User: The target is an acyl-CoA thioester hydrolase from Actinomycetes, with this sequence: MARYVYHCPLRWSDMDAFQHVNNARFLTLYEEARVALMFNGAKKFGLTSFAEGVVVARHEIDYLRPVDYGIGSGDGDSSPEVRIELWASEIRNAAFVVDYELFDDQKSAGKVASRARSVLVPFDLVAGRPRRISEAEREFLEAWRG

The starting design is a minibinder of 91 residues: SARVARVRAAAKAIIDDPDGDWTADGLLAVLEALIEVIEDFEEGSPEDEEFLDLLDQVFGVEQQFAREHPAELAAENAKDPNFKVVYGQSN

Modelled complex:
Amino acid sequence: MARYVYHCPLRWSDMDAFQHVNNARFLTLYEEARVALMFNGAKKFGLTSFAEGVVVARHEIDYLRPVDYGIGSGDGDSSPEVRIELWASEIRNAAFVVDYELFDDQKSAGKVASRARSVLVPFDLVAGRPRRISEAEREFLEAWRG
Amino acid sequence: SARVARVRAAAKAIIDDPDGDWTADGLLAVLEALIEVIEDFEEGSPEDEEFLDLLDQVFGVEQQFAREHPAELAAENAKDPNFKVVYGQSN
Repeated sequence: MARYVYHCPLRWSDMDAFQHVNNARFLTLYEEARVALMFNGAKKFGLTSFAEGVVVARHEIDYLRPVDYGIGSGDGDSSPEVRIELWASEIRNAAFVVDYELFDDQKSAGKVASRARSVLVPFDLVAGRPRRISEAEREFLEAWRG
Repeated sequence: SARVARVRAAAKAIIDDPDGDWTADGLLAVLEALIEVIEDFEEGSPEDEEFLDLLDQVFGVEQQFAREHPAELAAENAKDPNFKVVYGQSN
């Protein structure tokens, strides 16, 4: 049982008028974390097939606590970032599910600020349609099963 | 089986009438049912090929629905201001 950990830097353009990370930006933060797992993490495992295409069939986000940019983050003392933990929670023949927890360690250390869940379907780039998960892909996802 | 036949019929009804009176939850339920019945098929079998193709086509209808019905997605998201559902995104 393992969780992939991704640290995503925040930018001031991610904030809304209340100096909180815009809710729409959470989609991008989760996407960056997913890309890190599925492409960078998979590449270290010797796996490149997810780069051929994965479709998000459903993505759910719970916003539990606001995430702040952090006063003074522009001075370099403390780079604002979120920590995202993600894992495979379900592995099916033609789909898999990634669960996420997002943390603002600067403000709410140890407390979850947001949760998310993606249902993902791999595509065959040549056929242009959904395909089954390969044995190599299944082995990779099992290594990250939460 | 009767379950496979019902899912096939539901998928074809959507595919044959993409502008029908569908709901976001109804389309998602059929997508999930397709994923579920594919578990029962042997890789590369005629049923496997058929249902992967149905899955692709229902995805297409769902993506069209999401583009054309932003108000229904907003209504679903407004039911719980701390919860958001997004459909049909491509990585």

How does it sit on the target?

Expert: The structures are computed, and every effect described reflects a model's rating of the interface, with nothing measured. The binder's C-terminal strand runs along a target strand, making backbone hydrogen bonds at points from target Val54 to Tyr63. Its second helix lies against target Arg58, Arg92, Asn93 and Ala95. The following loop and third helix meet target Arg129, Pro130 and Arg132. This design is the baseline until a variant ranks higher.

User: Binder Glu43, in that loop, rests against target Arg132. What does E43R do?

Expert: It is predicted to destabilize the complex, and the binder can no longer be placed reliably. Putting a positive charge beside the target arginine probably turns attraction into repulsion.

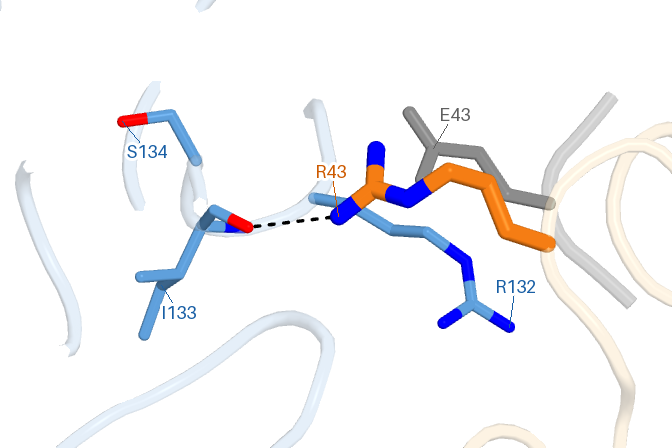
E43R with target Arg132, Ile133 and Ser134, showing the old side chain in gray, the new one in orange and target residues in blue. Dashes in these pictures mark polar contacts in a single prediction; only those that persist from model to model count as bonds in the text.

User: And G60D? Binder Gly60, in the third helix, has no consistent contact with the target.

Expert: The substitution is predicted to be neutral. The aspartate finds no partner either, so its charge seems to go unused.

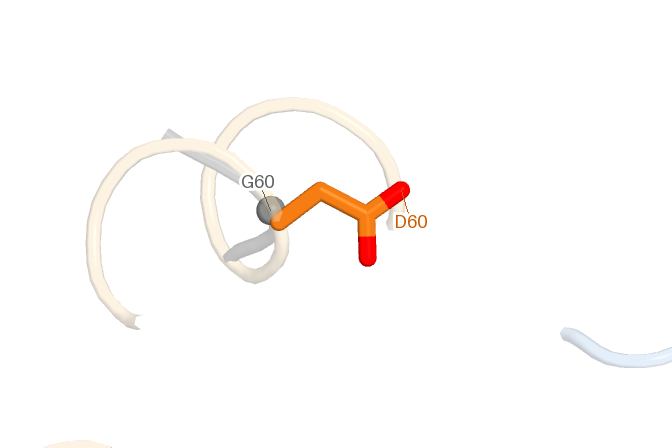
G60D, with no target residue near enough to draw.

User: Binder Asp48 lies against target Arg132 and forms a salt bridge with it. How does D48Q fare?

Expert: It ranks lower, and its modelled arrangement is uncertain. Glutamine can hydrogen-bond but has no charge, which suggests that the ion pair matters here.

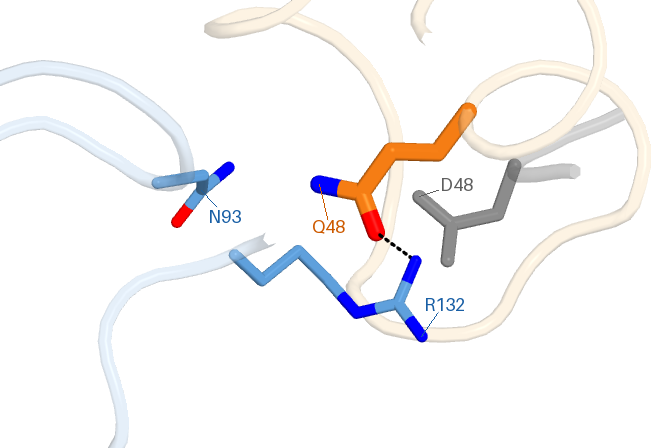
D48Q with target Asn93 and Arg132.

User: In the binder's strand, Gln89 touches target Val56 and pairs with its backbone. What about Q89V?

Expert: The ranking hardly moves. Valine keeps the backbone bond, which may be the main role of this position. Its packing with target Val56 lapses, as does that of binder Val85 with target Arg58.

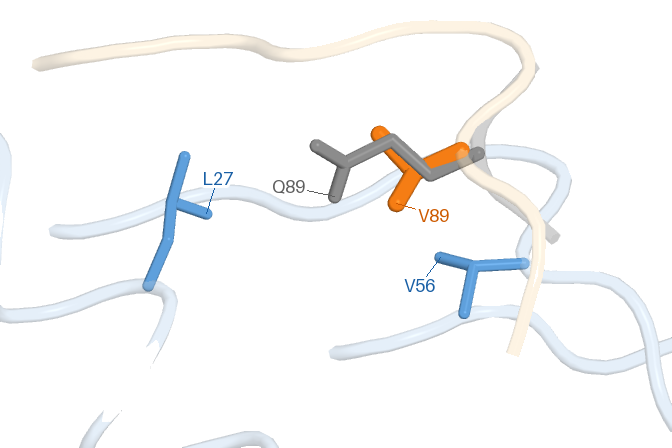
Q89V with target Leu27 and Val56.

User: Binder Phe41 hydrogen-bonds to target Arg132 through its backbone. What happens with F41M?

Expert: Predicted stability is about the same. Methionine makes the same bond, which apparently needs no aromatic ring.

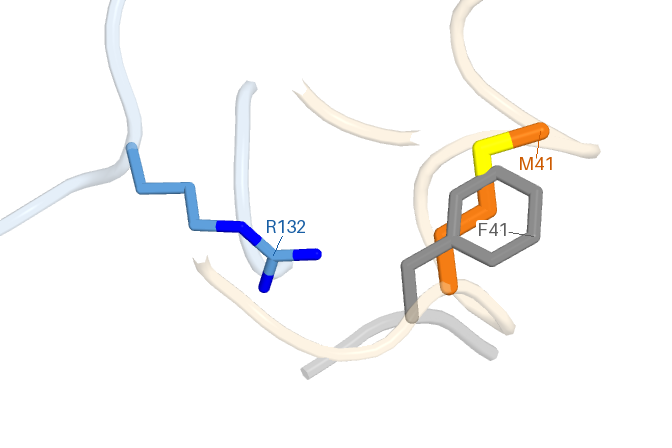
F41M beside target Arg132.

User: What about K84N, where binder Lys84 shares a backbone hydrogen bond with target Ile61?

Expert: This variant ranks level with the baseline. Asparagine preserves the pairing and also touches and hydrogen-bonds to target Tyr63. A new polar bond often just replaces one to water, which could be why nothing is gained.

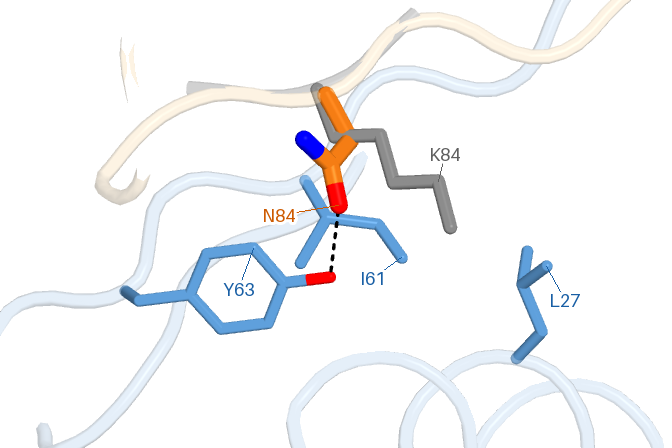
K84N with target Leu27, Ile61 and Tyr63.

User: Binder Glu49 forms a salt bridge with target Arg129. How does E49L compare?

Expert: It is predicted to be neutral, although leucine makes no lasting target contact. This bridge appears more dispensable than the one at binder Asp48.

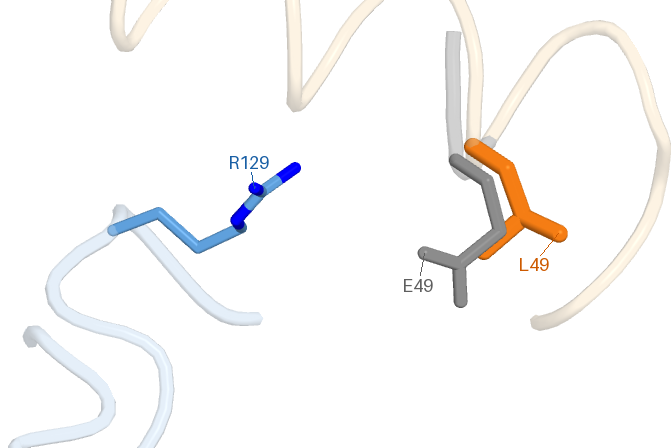
E49L beside target Arg129.

User: Back at binder Lys84, paired with target Ile61, what does K84R do?

Expert: The rank is essentially unchanged. Arginine forms a salt bridge with target Glu60, and binder Tyr87 meets target His59. However, the backbone bonds to target Ile61 and Tyr63 drop away, along with some packing by binder Phe83 and Val85. The gains and losses may cancel.

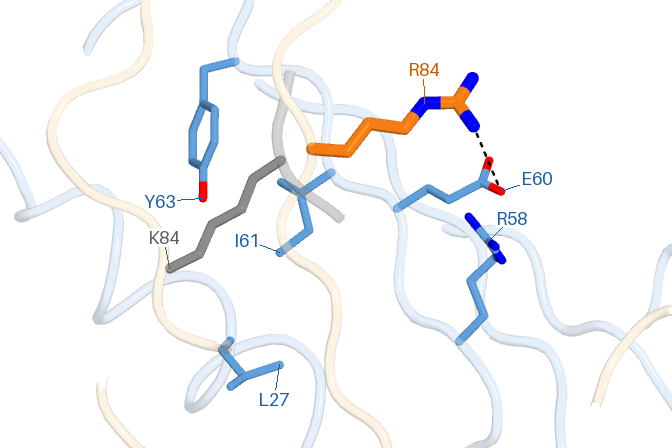
K84R with target Glu60, Ile61 and Tyr63.

User: Binder Leu55, in the third helix, sits against target Pro130. And L55E?

Expert: That is predicted to be deleterious, with no well-defined binding arrangement. Proline's ring offers a nonpolar surface, where a carboxylate would probably shed water without finding a partner.

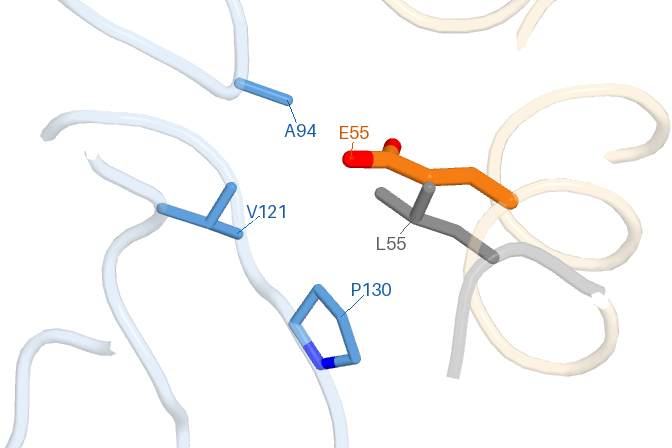
L55E with target Ala94, Val121 and Pro130.

User: Binder Ile38 only grazes target Asn93, Ala94 and Arg132. What comes of I38K?

Expert: The variant ranks lower, and its position on the target is unreliable. Lysine may be repelled by target Arg132 or disturb the binder's own packing, but the faint original contacts don't settle the cause.

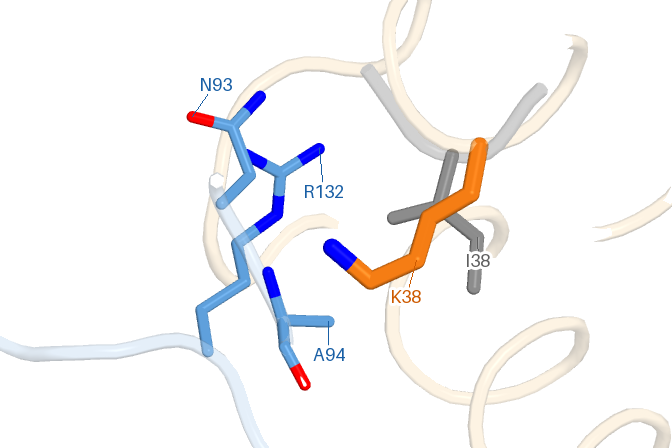
I38K laid onto the baseline's pose, with target Asn93, Ala94 and Arg132.

User: Binder Asp56 lies against target Arg129 and Pro130. What is the effect of D56Q?

Expert: No real change in stability is predicted. Glutamine keeps both contacts and adds a hydrogen bond to the backbone of target Gly128, so the negative charge seems unnecessary here.

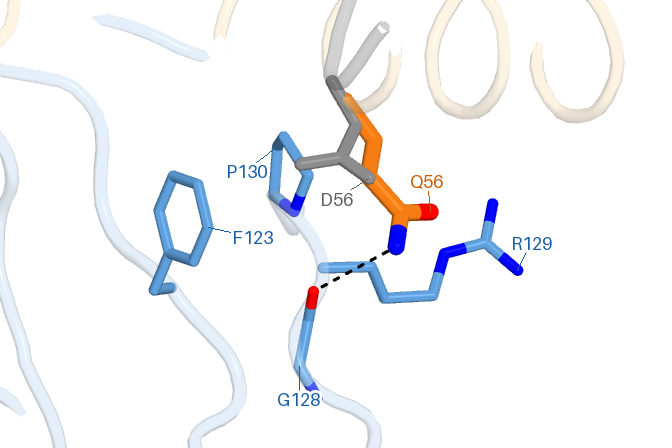
D56Q with target Gly128, Arg129 and Pro130.

User: What if binder Glu43, next to target Arg132, takes the substitution E43T?

Expert: It ranks below the baseline and yields no dependable pose. Threonine is uncharged, so repulsion cannot be the whole explanation at this position. Losing glutamate itself seems costly.

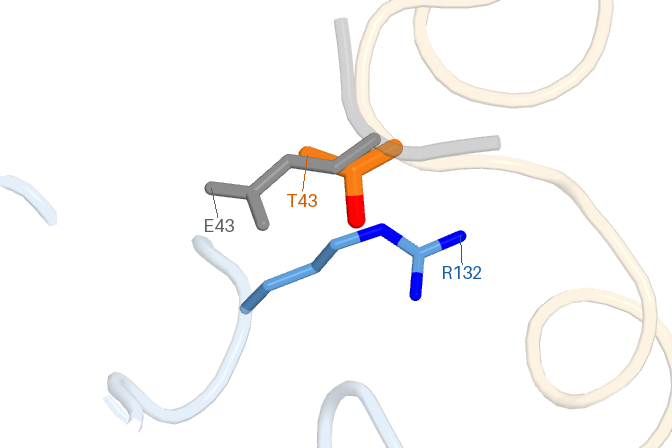
E43T beside target Arg132.

User: And E43L, at that same contact with target Arg132?

Expert: Leucine is also predicted to destabilize the complex, again leaving the placement unclear. With basic, polar and nonpolar replacements all ranking lower, the likely preference is for an acid near this arginine.

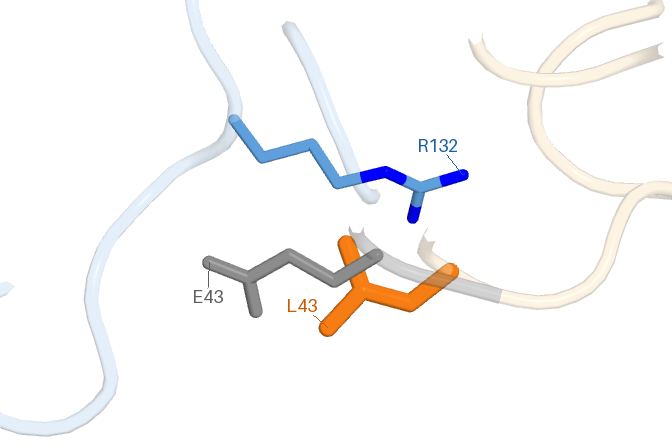
E43L beside target Arg132.

User: Binder Phe59 covers target Ala57, Val121 and Pro130. How does F59Q do?

Expert: It is predicted to be neutral. Glutamine only brushes target Val55, Val121 and Pro130, and the contacts don't explain why losing the ring is tolerated. The starting design is still the baseline.

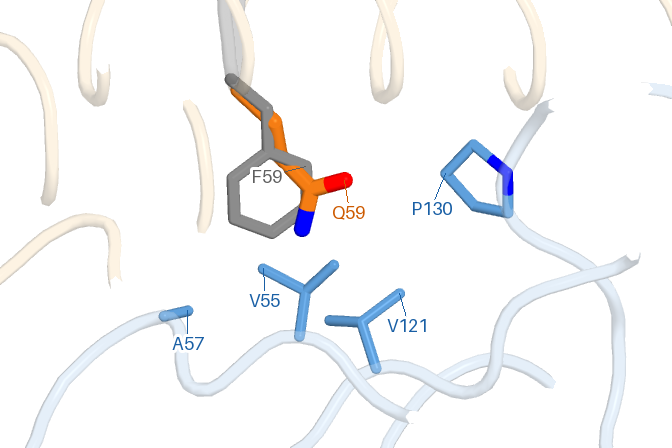
F59Q with target Val55, Ala57, Val121 and Pro130.

User: In the second helix, binder Glu39 touches target Arg92 and Asn93 and hydrogen-bonds with the latter. What about E39D?

Expert: This ranks higher and becomes the baseline. Aspartate forms a salt bridge with target Arg92 and still bonds to the backbone of Asn93. Binder Ile35 now meets target Arg92, and binder Ile38 engages target Asn93 and Ala94, while binder Phe41 and Phe59 lose their links to target Arg132 and Val121, respectively. The shorter acid probably lets the helix settle closer to this target loop.

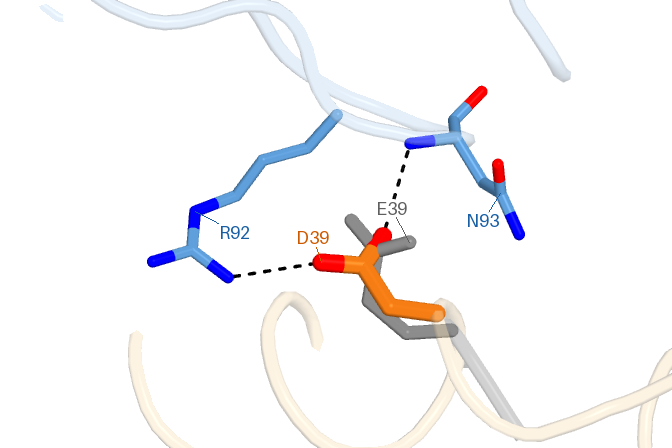
E39D with target Arg92 and Asn93.

User: On that baseline, what does D56G do to binder Asp56, which contacts target Arg129 and Pro130?

Expert: It is predicted to stabilize the complex and is carried forward. Glycine scarcely reaches target Pro130, but binder Leu52 now packs there more consistently, and the backbones of binder Asp39 and Glu49 bond to target Asn93 and Arg129, respectively. Glycine usually weakens a helix, but since glutamine here is neutral, the benefit plausibly comes from making room for neighbouring contacts.

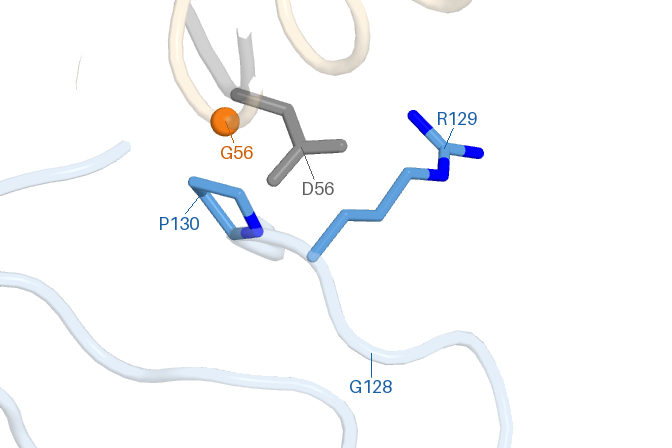
D56G with target Gly128, Arg129 and Pro130.

User: Binder Asp53 makes only glancing contact with target Arg129. And D53Q?

Expert: It ties with the baseline and is not kept. Glutamine is just as peripheral. Target Arg129 gains packing from binder Leu52 and loses its bond to binder Glu49, perhaps an even trade.

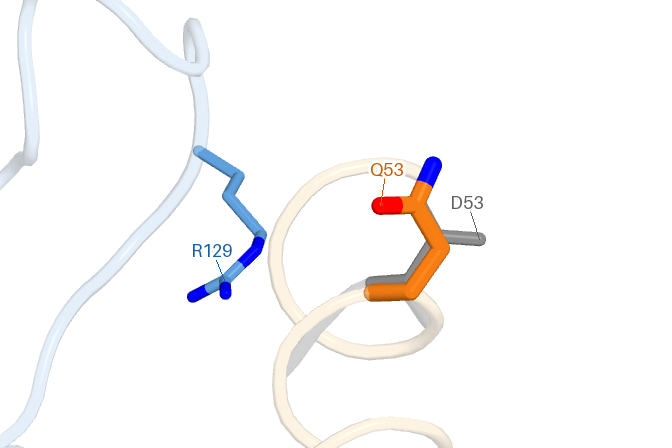
D53Q beside target Arg129.

User: Binder Asp39 has its salt bridge to target Arg92 and hydrogen bonds to Asn93. What happens with D39S?

Expert: The variant ranks far lower, so aspartate stays. Serine hardly reaches either residue. Binder Ile38 also loses hold of target Asn93 and Ala94, and binder Asp48 stops packing against target Arg132. Shortness alone is evidently not enough, and the site seems to favor a negative charge at aspartate's reach.

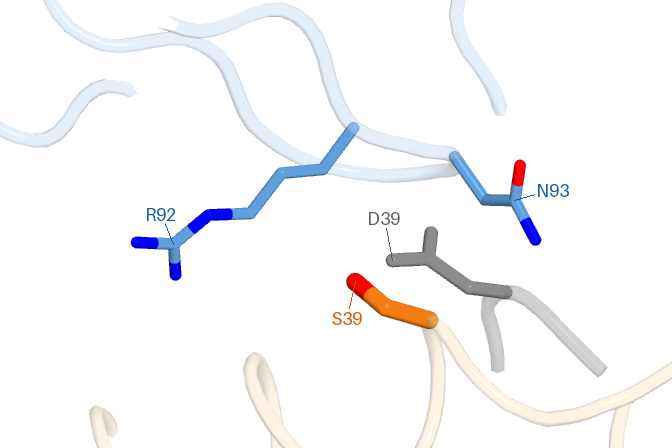
D39S with target Arg92 and Asn93.

User: Binder Leu28, in the second helix, leans on target Arg58. How does L28F compare?

Expert: It is predicted to be strongly beneficial and joins the baseline. Phenylalanine keeps that contact and extends to target Ala57 and Val119, while binder Gly88 gains backbone bonds with target Val56 and Ala57. The broad ring probably covers nonpolar surface that leucine misses, helping the binder's strand to seat as well.

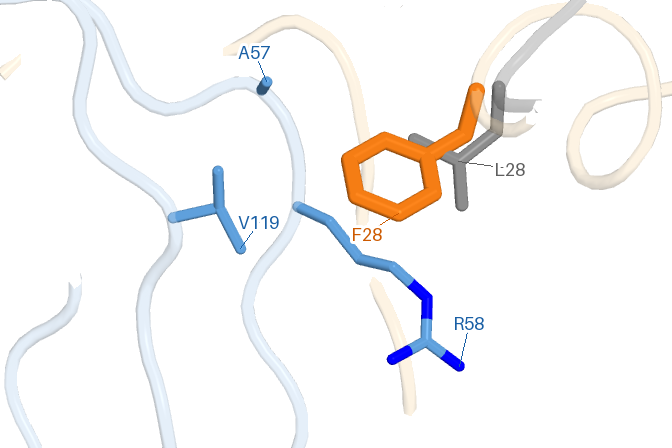
L28F with target Ala57, Arg58 and Val119.

User: Which design is best overall?

Expert: The one combining E39D, D56G and L28F, which ranks far above the start: SARVARVRAAAKAIIDDPDGDWTADGLFAVLEALIEVIDDFEEGSPEDEEFLDLLGQVFGVEQQFAREHPAELAAENAKDPNFKVVYGQSN

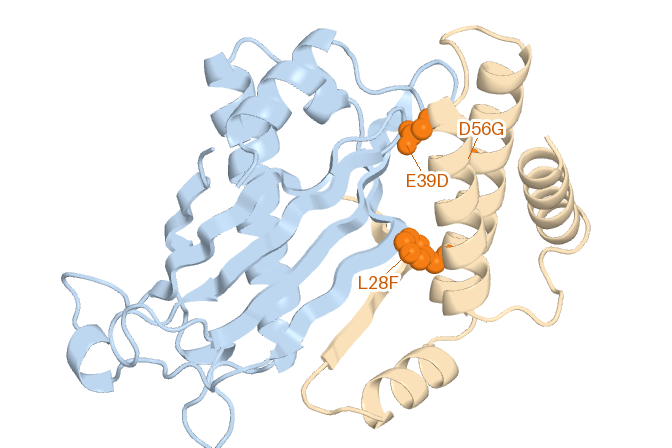
The whole final complex, with the target in pale blue, the binder in pale orange and side chains that differ from the start as orange spheres.

User: So what does this target want from a binder?

Expert: The predictions favor an aromatic ring at binder position 28, over target Ala57, Arg58 and Val119, and acids facing particular arginines: binder Asp39 at target Arg92, and binder Glu43 and Asp48 at target Arg132. Around target Pro130 they favor nonpolar packing, supplied by binder Leu52 and Leu55, with glycine at position 56 apparently leaving room.

The binder's strand pairs with the target through its backbone and tolerates the substitutions tried at 84 and 89. Acids facing target Arg129 appear optional, as does the ring of binder Phe59, at least in the starting design. The changes to avoid in the binder are removing the acids at 39, 43 or 48, placing lysine at 38, and putting an acid at 55 against the target's proline.